# Tuning an antibody against Rpo11

The target is DNA-directed RNA polymerase subunit Rpo11: MEMDILKDSKEEIEVEMESLTLVEILRVYLNKDSAVTFAAWKREHPTKKPILAVKTKGKSAKKALSDAVDAITKDLNKIEDDFKKLK

The starting antibody Fv is: VH: EVQLVQSGAEVKKPGESLKISCKGSGYISPRDWDAWVRQMPGKGLEWMGMINIVLSDIRYSPSFQGQVTISADKSITTAYLQWSSLKASDTAMYYCAREEFRGDILSIYWGQGTLVTVSS VL: DIVMTQTPLSSPVTLGQPASISCRSSQSDGEWQRDIFVSWLQQRPGQPPRLLIYKTSNRFSGVPDRFSGSGAGTDFTLKISRVEAEDVGVYYCMQIQKDSDTFGGGTKVEIK

Modelled complex:
């Protein structure tokens, strides 16, 4: 799975990604971060890859993406642990 | 808890210069932004601009670009708002506000305000 | 540039009754799938503003639970479930963007 970086600055990043599902999950988690002022996606045509855009204030856009991935991973680990309790 | 202490009230004449200050307590970080906000008598809040004191990054409202100068002294954690030539229409209350971004929490702390009176 | 439109301009309320304040952002979403968030400030007479609600629905520390925020799309609401005398003042919605902040025009809450 590959990302294609379209914009890359300190407080703004745009990436083209393969999975709309992953992009939407990232958008939801990014929007939990107080430093994220804009987290959105678009798709120019139904056959094109989605573009995720992130704008930040108070941290870098790359850091915000990294923090979102970490938060997703933490929640997935919790879900896995909860499933282990089903016996 | 952050405290912002602003310089005292000013009474000025048109054409005079003025520099007001906002001193913050505690540590500042590259994540923090200090905004200047104008409130004209009986009116609402107007965002004038902001500064990241650590990074020396300054952003202006288009309405105030070229009208005021925002600056800071990092060594004393102080932001400034400055006019080279005051007008009677600059009569207002001026607030500073610190925006702090920490995880999923946004904090906004406000100074007590600086009343600037410019008599025509 | 965005415009934040608040209604009503003035909200006279009997003590102990609810108050509801609306805010609309002019922000166009265009092609973007996104959420818009607002913050709510309270300014009591003769005092600086203070933060009540951030990111639409999160109560800031020390803010009474009679204050609640909600909204979706471009439409946002601040509710005071039971107005107290200390709630008199002007309430502002606020949208924080990367390069700027934008305030609504304000809503005055007053007793009776």
């Amino acid at each position: 799975m590959e990302m294609d970086i379209l914009k890359d600055s300190k407080e703004e990043i745009e990436v083209e990604m393969e999975s709309l599902t992953l992009v939407e999950i990232l958008r939801v988690y990014l929007n939990k971060d107080s430093a994220v002022t804009f987290a959105a996606w678009k798709r120019e045509h139904p056959t094109k890859k989605p573009i995720l855009a992130v704008k930040t204030k108070g941290k870098s856009a790359k850091k915000a993406l990294s923090d979102a991935v970490d938060a997703i991973t933490k929640d997935l680990n919790k879900i896995e642990d909860d499933f282990k309790k089903l016996k | 808890e952050v405290q912002l202490v602003q310089s005292g009230a000013e009474v000025k004449k048109p054409g005079e210069s003025l520099k007001i200050s906002c001193k913050g307590s505690g540590y500042i970080s590259p994540r923090d932004w200090d905004a200047w906000v104008r409130q004209m008598p009986g009116k609402g809040l107007e965002w004038m601009g902001m500064i990241n004191i650590v990074l020396s990054d300054i952003r202006y409202s288009p309405s105030f670009q070229g009208q005021v100068t925002i600056s800071a002294d990092k060594s004393i954690t102080t932001a400034y708002l400055q006019w080279s030539s005051l007008k009677a229409s600059d009569t207002a209350m001026y607030y500073c506000a610190r925006e702090e971004f920490r995880g999923d929490i946004l904090s906004i702390y406000w100074g007590q305000g600086t009343l600037v009176t410019v008599s025509s | 540039d965005i415009v934040m439109t608040q209604t009503p301009l003035s909200s006279p309320v009997t003590l102990g009754q609810p108050a509801s304040i609306s805010c609309r952002s002019s922000q166009s979403d265009g092609e973007w799938q996104r959420d818009i968030f607002v913050s709510w400030l309270q300014q009591r007479p003769g005092q600086p503003p203070r933060l009540l609600i951030y990111k639409t629905s999160n109560r800031f520390s020390g803010v009474p639970d009679r204050f609640s925020g909600s909204g979706a799309g471009t439409d946002f609401t601040l509710k005071i479930s039971r107005v107290e005398a200390e709630d008199v003042g002007v309430y502002y919605c606020m949208q924080i963007q990367k390069d700027s902040d934008t305030f609504g025009g304000g809503t005055k809450v007053e007793i009776k």

The site spans a target strand from Thr37 to Lys42, a helix bearing Arg27, and loops around Ser34 and Lys57. CDR-L1 covers the strand, CDR-H3 meets Ser34, and both chains surround Lys57. Antibody residues are labelled heavy or light and numbered sequentially along each chain.

All structures and binding outcomes here are computed, with no measurements behind them. Each mutant is compared with the parent sequence, the best design so far, and only a winner replaces it.

## 1. Heavy p.Arg31Asn

Against the parent sequence, heavy p.Arg31Asn roughly ties on predicted affinity. In CDR-H1, arginine rests against target Gly58. Asparagine keeps that contact and adds a hydrogen bond to the glycine's backbone, without evident benefit.

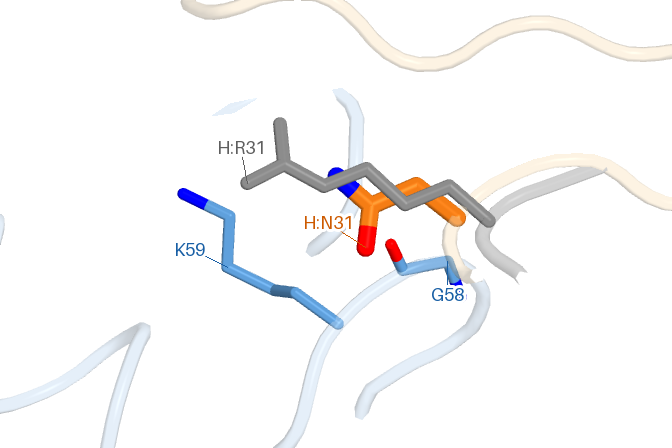
Heavy p.Arg31Asn near target Gly58 and Lys59, with the old side chain gray, the new one orange and target residues blue. These views use one predicted model apiece and draw its polar contacts as dashes; the description keeps to bonds found in a majority of the models.

## 2. Heavy p.Asp104Gly

With heavy p.Asp104Gly, the antibody is expected to bind less strongly. Both residues only graze target Lys32 and Ser34, so direct contacts explain little. Glycine may make CDR-H3 too flexible.

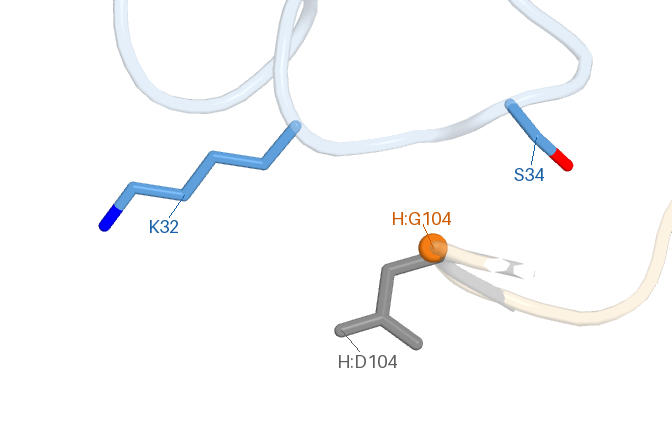
Heavy p.Asp104Gly beside target Lys32 and Ser34.

## 3. Heavy p.Arg31Asn and p.Asp104Tyr

For heavy p.Arg31Asn with heavy p.Asp104Tyr, the binding prediction is essentially unchanged. The asparagine again bonds to target Gly58, while tyrosine lies against target Lys32 and Asp33, a stretch aspartate hardly reaches. Despite the added contact, the starting design remains the parent sequence.

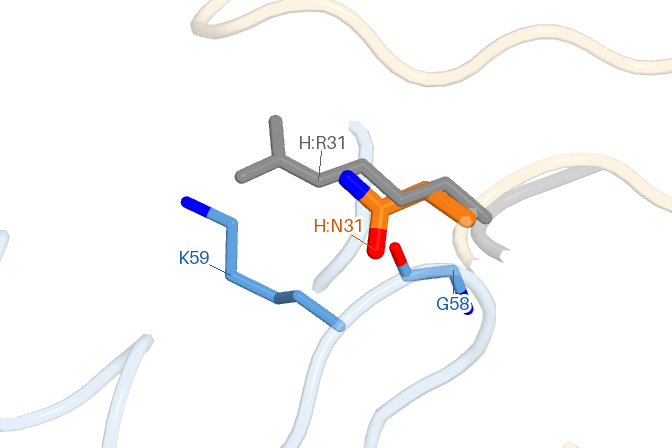
Heavy p.Arg31Asn with target Gly58 and Lys59.

## 4. Heavy p.Arg102Tyr and light p.Lys55Trp

The mutant combining heavy p.Arg102Tyr and light p.Lys55Trp loses heavily on predicted affinity. In the parent sequence, the backbone of heavy Arg102 hydrogen-bonds to target Ser34, and light Lys55 in CDR-L2 bonds to the backbone of target Asn31 and Asp33. The mutant cannot be placed reliably. Bulky rings may disrupt this polar patch, but neither mutation can be singled out.

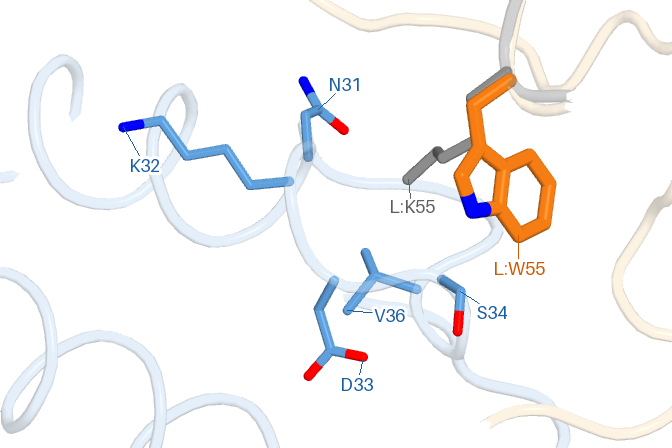
Light p.Lys55Trp overlaid on the parent's pose, near target Asn31, Asp33 and Ser34.

## 5. Light p.Asp35Glu

If the antibody carries light p.Asp35Glu, it is predicted to bind less strongly. Either acid forms a salt bridge from CDR-L1 to target Arg27, so the contacts do not explain the loss. Perhaps the longer glutamate fits less comfortably.

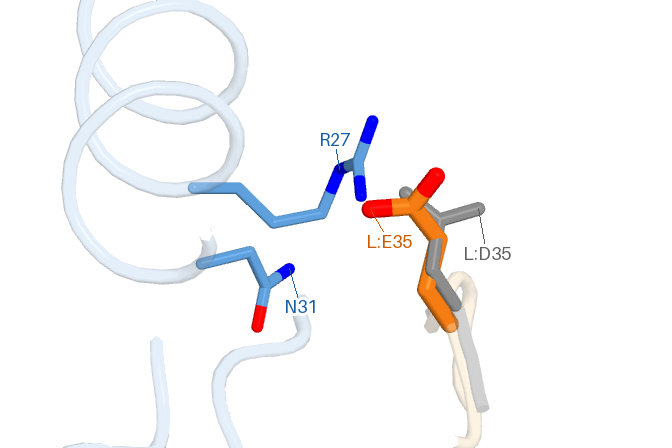
Light p.Asp35Glu beside target Arg27 and Asn31.

## 6. Light p.Phe37Leu and p.Gln97Arg

For light p.Phe37Leu with light p.Gln97Arg, computed binding is greatly weakened. Phenylalanine in CDR-L1 sits against target Asn31, which leucine scarcely reaches. In CDR-L3, glutamine and arginine both just brush target Thr37 and Lys57. Lost packing or added positive charge near that lysine could be responsible.

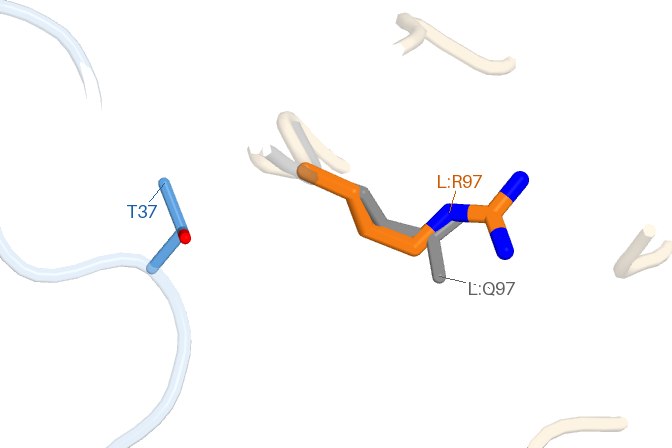
Light p.Gln97Arg near target Thr37.

## 7. Heavy p.Arg31Asn and light p.Arg34Phe

Against the parent sequence, heavy p.Arg31Asn with light p.Arg34Phe wins on predicted affinity, and both carry forward. The asparagine bonds to target Gly58 and touches Lys59. In CDR-L1, phenylalanine takes over arginine's contacts with target Phe38 and Ala40. Since the heavy mutation alone ties, the gain probably depends on the ring, a better match for this nonpolar patch.

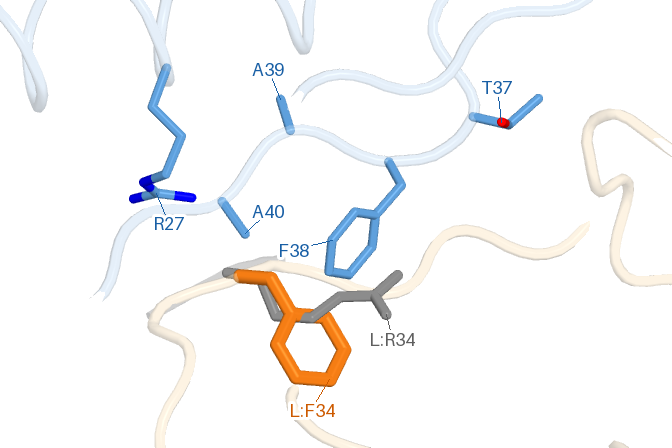
Light p.Arg34Phe with target Arg27 and Thr37 through Ala40.

## 8. Heavy p.Asp104Tyr

Given heavy p.Asp104Tyr, the new parent sequence is expected to bind more strongly, so the mutation stays. Tyrosine replaces aspartate's glancing contact with packing against target Lys32 and Asp33. The same packing yields only a tie in mutant 3, which lacks light Phe34, so the benefit appears to depend on background.

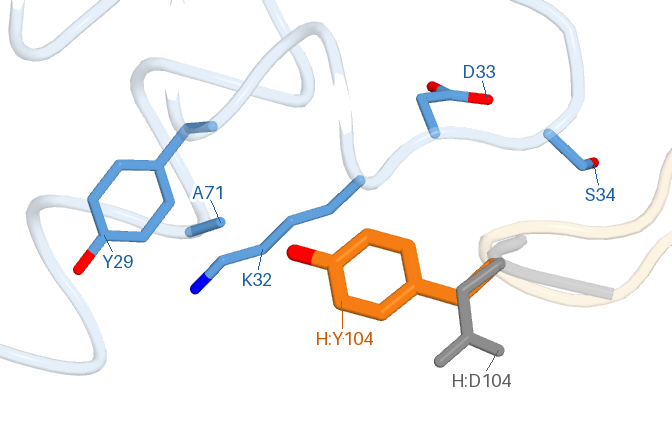
Heavy p.Asp104Tyr near target Lys32, Asp33 and Ser34.

## 9. Light p.Gln33Val and p.Phe37Tyr

For light p.Gln33Val with light p.Phe37Tyr, predicted binding is about the same, and neither is kept. Valine preserves glutamine's packing and backbone-to-backbone hydrogen bond with target Trp41. Tyrosine meets target Asn31 as phenylalanine does, suggesting room for a hydroxyl.

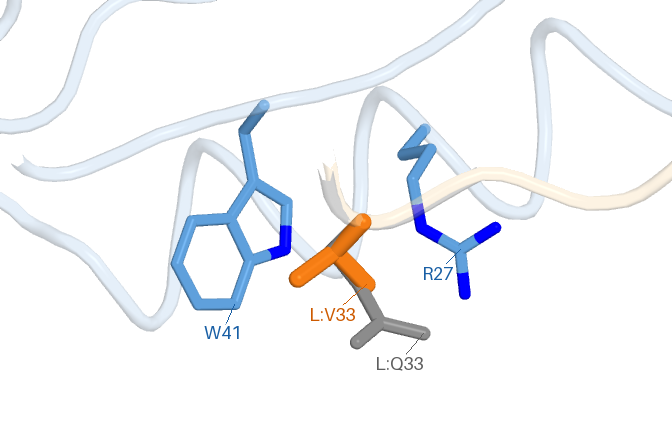
Light p.Gln33Val beside target Arg27 and Trp41.

## 10. Heavy p.Gly103Pro

Heavy p.Gly103Pro loses to the parent sequence on modelled affinity. This CDR-H3 glycine hydrogen-bonds through its backbone to target Ser34, whereas proline makes no lasting target contact. Proline lacks an amide hydrogen and restricts backbone shape, either of which could undo the pairing.

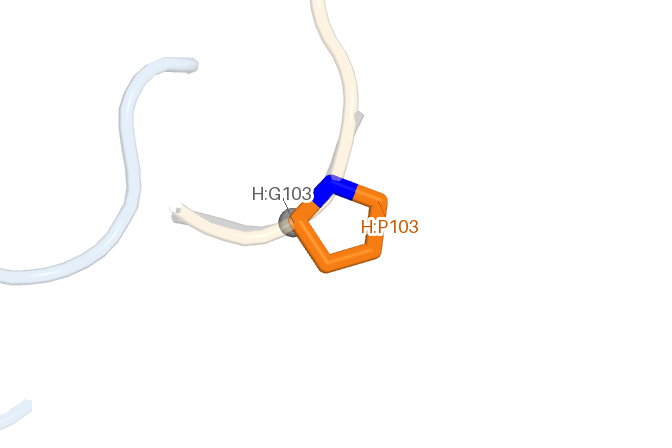
Heavy p.Gly103Pro, with no target residue near enough to draw.

## 11. Light p.Gln33Tyr and p.Phe34Tyr

With light p.Gln33Tyr and light p.Phe34Tyr, the antibody is predicted to bind more strongly, and both join the parent sequence. Light Tyr33 retains the packing and backbone bond with target Trp41 and also reaches target Arg27. Light Tyr34 still covers target Phe38 and Ala40, and light Asp29 now touches that phenylalanine too. A ring against arginine is often favorable, though the two mutations' contributions cannot be separated.

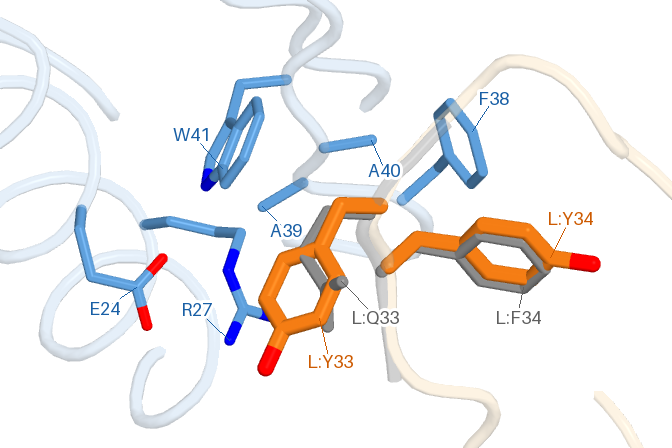
Light p.Gln33Tyr and p.Phe34Tyr with target Arg27, Phe38, Ala40 and Trp41.

## 12. Heavy p.Phe101His and light p.Tyr33Gly

For heavy p.Phe101His with light p.Tyr33Gly, the prediction is much weaker binding. Histidine in CDR-H3 stays against target Ser34 and Ala35 and hydrogen-bonds to the serine, but gives up phenylalanine's contacts with target Lys57 and Gly58. Glycine loses tyrosine's hold on target Arg27 and Trp41, including the backbone bond. Either loss could matter.

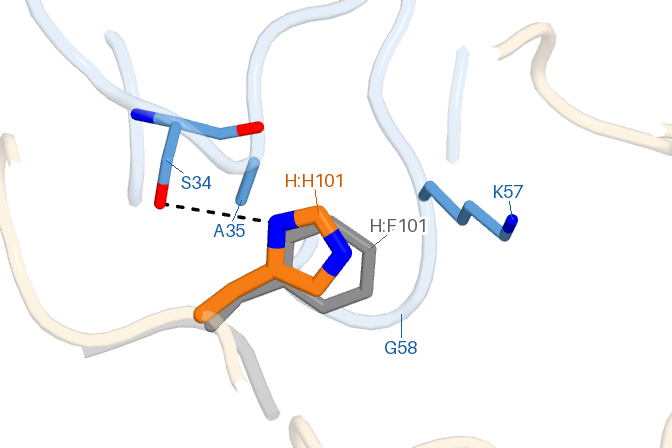
Heavy p.Phe101His among target Ser34, Ala35, Lys57 and Gly58.

## 13. Heavy p.Glu99Asp

Against the parent sequence, heavy p.Glu99Asp loses by a wide margin on predicted affinity. The CDR-H3 glutamate forms a salt bridge with target Lys57, while the mutant has no dependable modelled placement. Aspartate keeps the charge but is one carbon shorter, so reach may be critical.

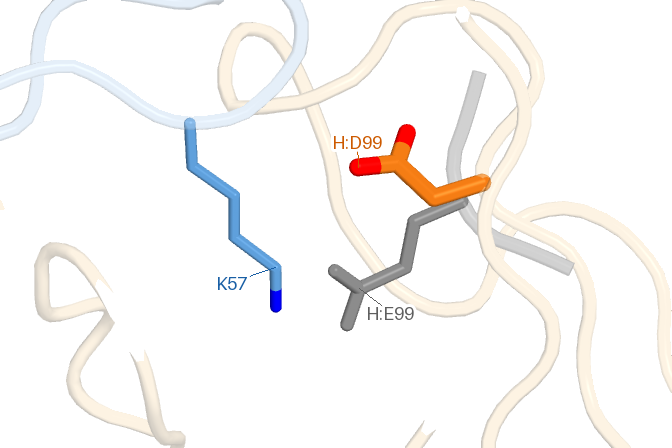
Heavy p.Glu99Asp superimposed on the parent's pose, beside target Lys57.

## 14. Heavy p.Arg59Phe and light p.Trp32Tyr

If the antibody takes heavy p.Arg59Phe and light p.Trp32Tyr, it is expected to bind far less strongly. In CDR-H2, phenylalanine forfeits arginine's salt bridge to target Glu11. In CDR-L1, tyrosine keeps much of tryptophan's packing and hydrogen-bonds to target Glu14, but no longer reaches target Ile51. The missing charge pair, the smaller ring or both may be the cause.

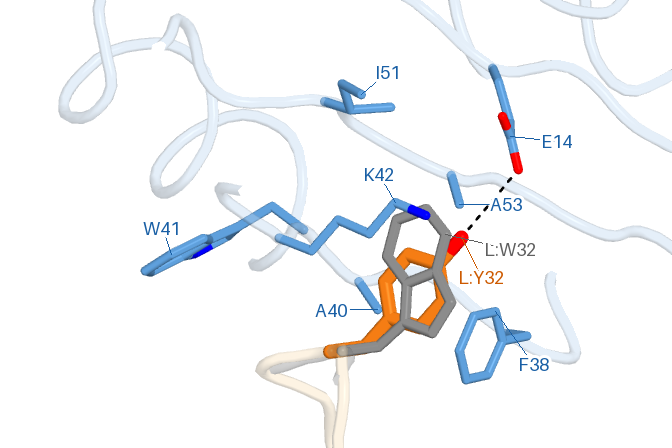
Light p.Trp32Tyr with target Glu14, Phe38, Trp41 and Ile51.

## 15. Heavy p.Phe101Arg and light p.Lys55Trp

For heavy p.Phe101Arg with light p.Lys55Trp, computed binding is sharply weakened. In the parent sequence, heavy Phe101 bridges the target's Ser34 and Lys57 loops, and light Lys55 bonds to the backbone of target Asn31, Asp33 and Val36. No trustworthy pose emerges for the mutant. Sharing the tryptophan with mutant 4 makes that mutation a suspect, but it is never tested alone.

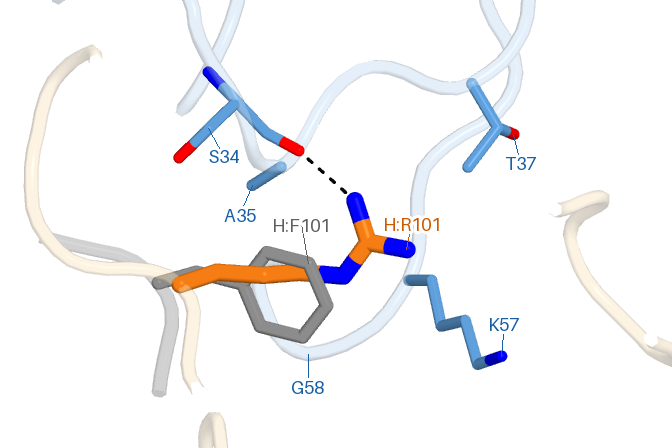
Heavy p.Phe101Arg overlaid on the parent's pose, near target Ser34, Ala35 and Lys57.

## What Rpo11 wants from a binder

The best design overall is mutant 11: VH: EVQLVQSGAEVKKPGESLKISCKGSGYISPNDWDAWVRQMPGKGLEWMGMINIVLSDIRYSPSFQGQVTISADKSITTAYLQWSSLKASDTAMYYCAREEFRGYILSIYWGQGTLVTVSS VL: DIVMTQTPLSSPVTLGQPASISCRSSQSDGEWYYDIFVSWLQQRPGQPPRLLIYKTSNRFSGVPDRFSGSGAGTDFTLKISRVEAEDVGVYYCMQIQKDSDTFGGGTKVEIK

It differs from the start by heavy p.Arg31Asn and p.Asp104Tyr and light p.Gln33Tyr and p.Arg34Tyr. Its predicted binding is far better, and its interface is modelled with confidence.

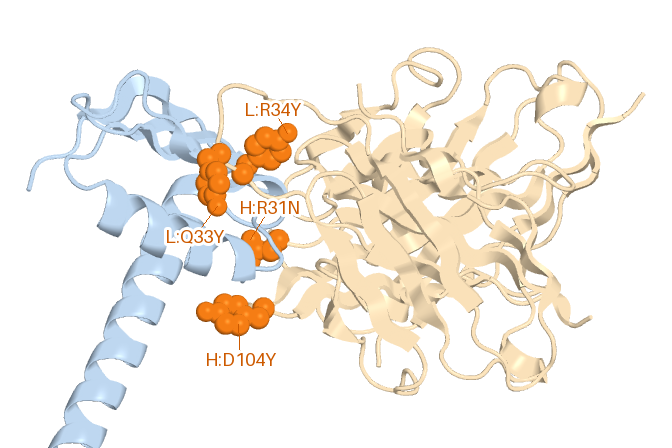
The final complex, with the target pale blue, the antibody pale orange and changed side chains as orange spheres.

The predictions favor aromatic coverage of the target strand by light Trp32, Tyr33 and Tyr34, plus rings at heavy 101, heavy 104 and light 37 along target Asn31 to Ala35. They also favor keeping the charge pairs: heavy Glu99 and light Asp101 with target Lys57, light Asp35 with target Arg27, and heavy Arg59 with target Glu11. At the target's Ser34 loop, they prefer the hydrogen bonds of heavy Gly103 and light Lys55. Several of these preferences rest only on paired mutations or modelled contacts.

The clearest things to avoid, judging by single mutants, are shortening heavy Glu99, lengthening light Asp35, and placing proline at heavy 103 or glycine at heavy 104.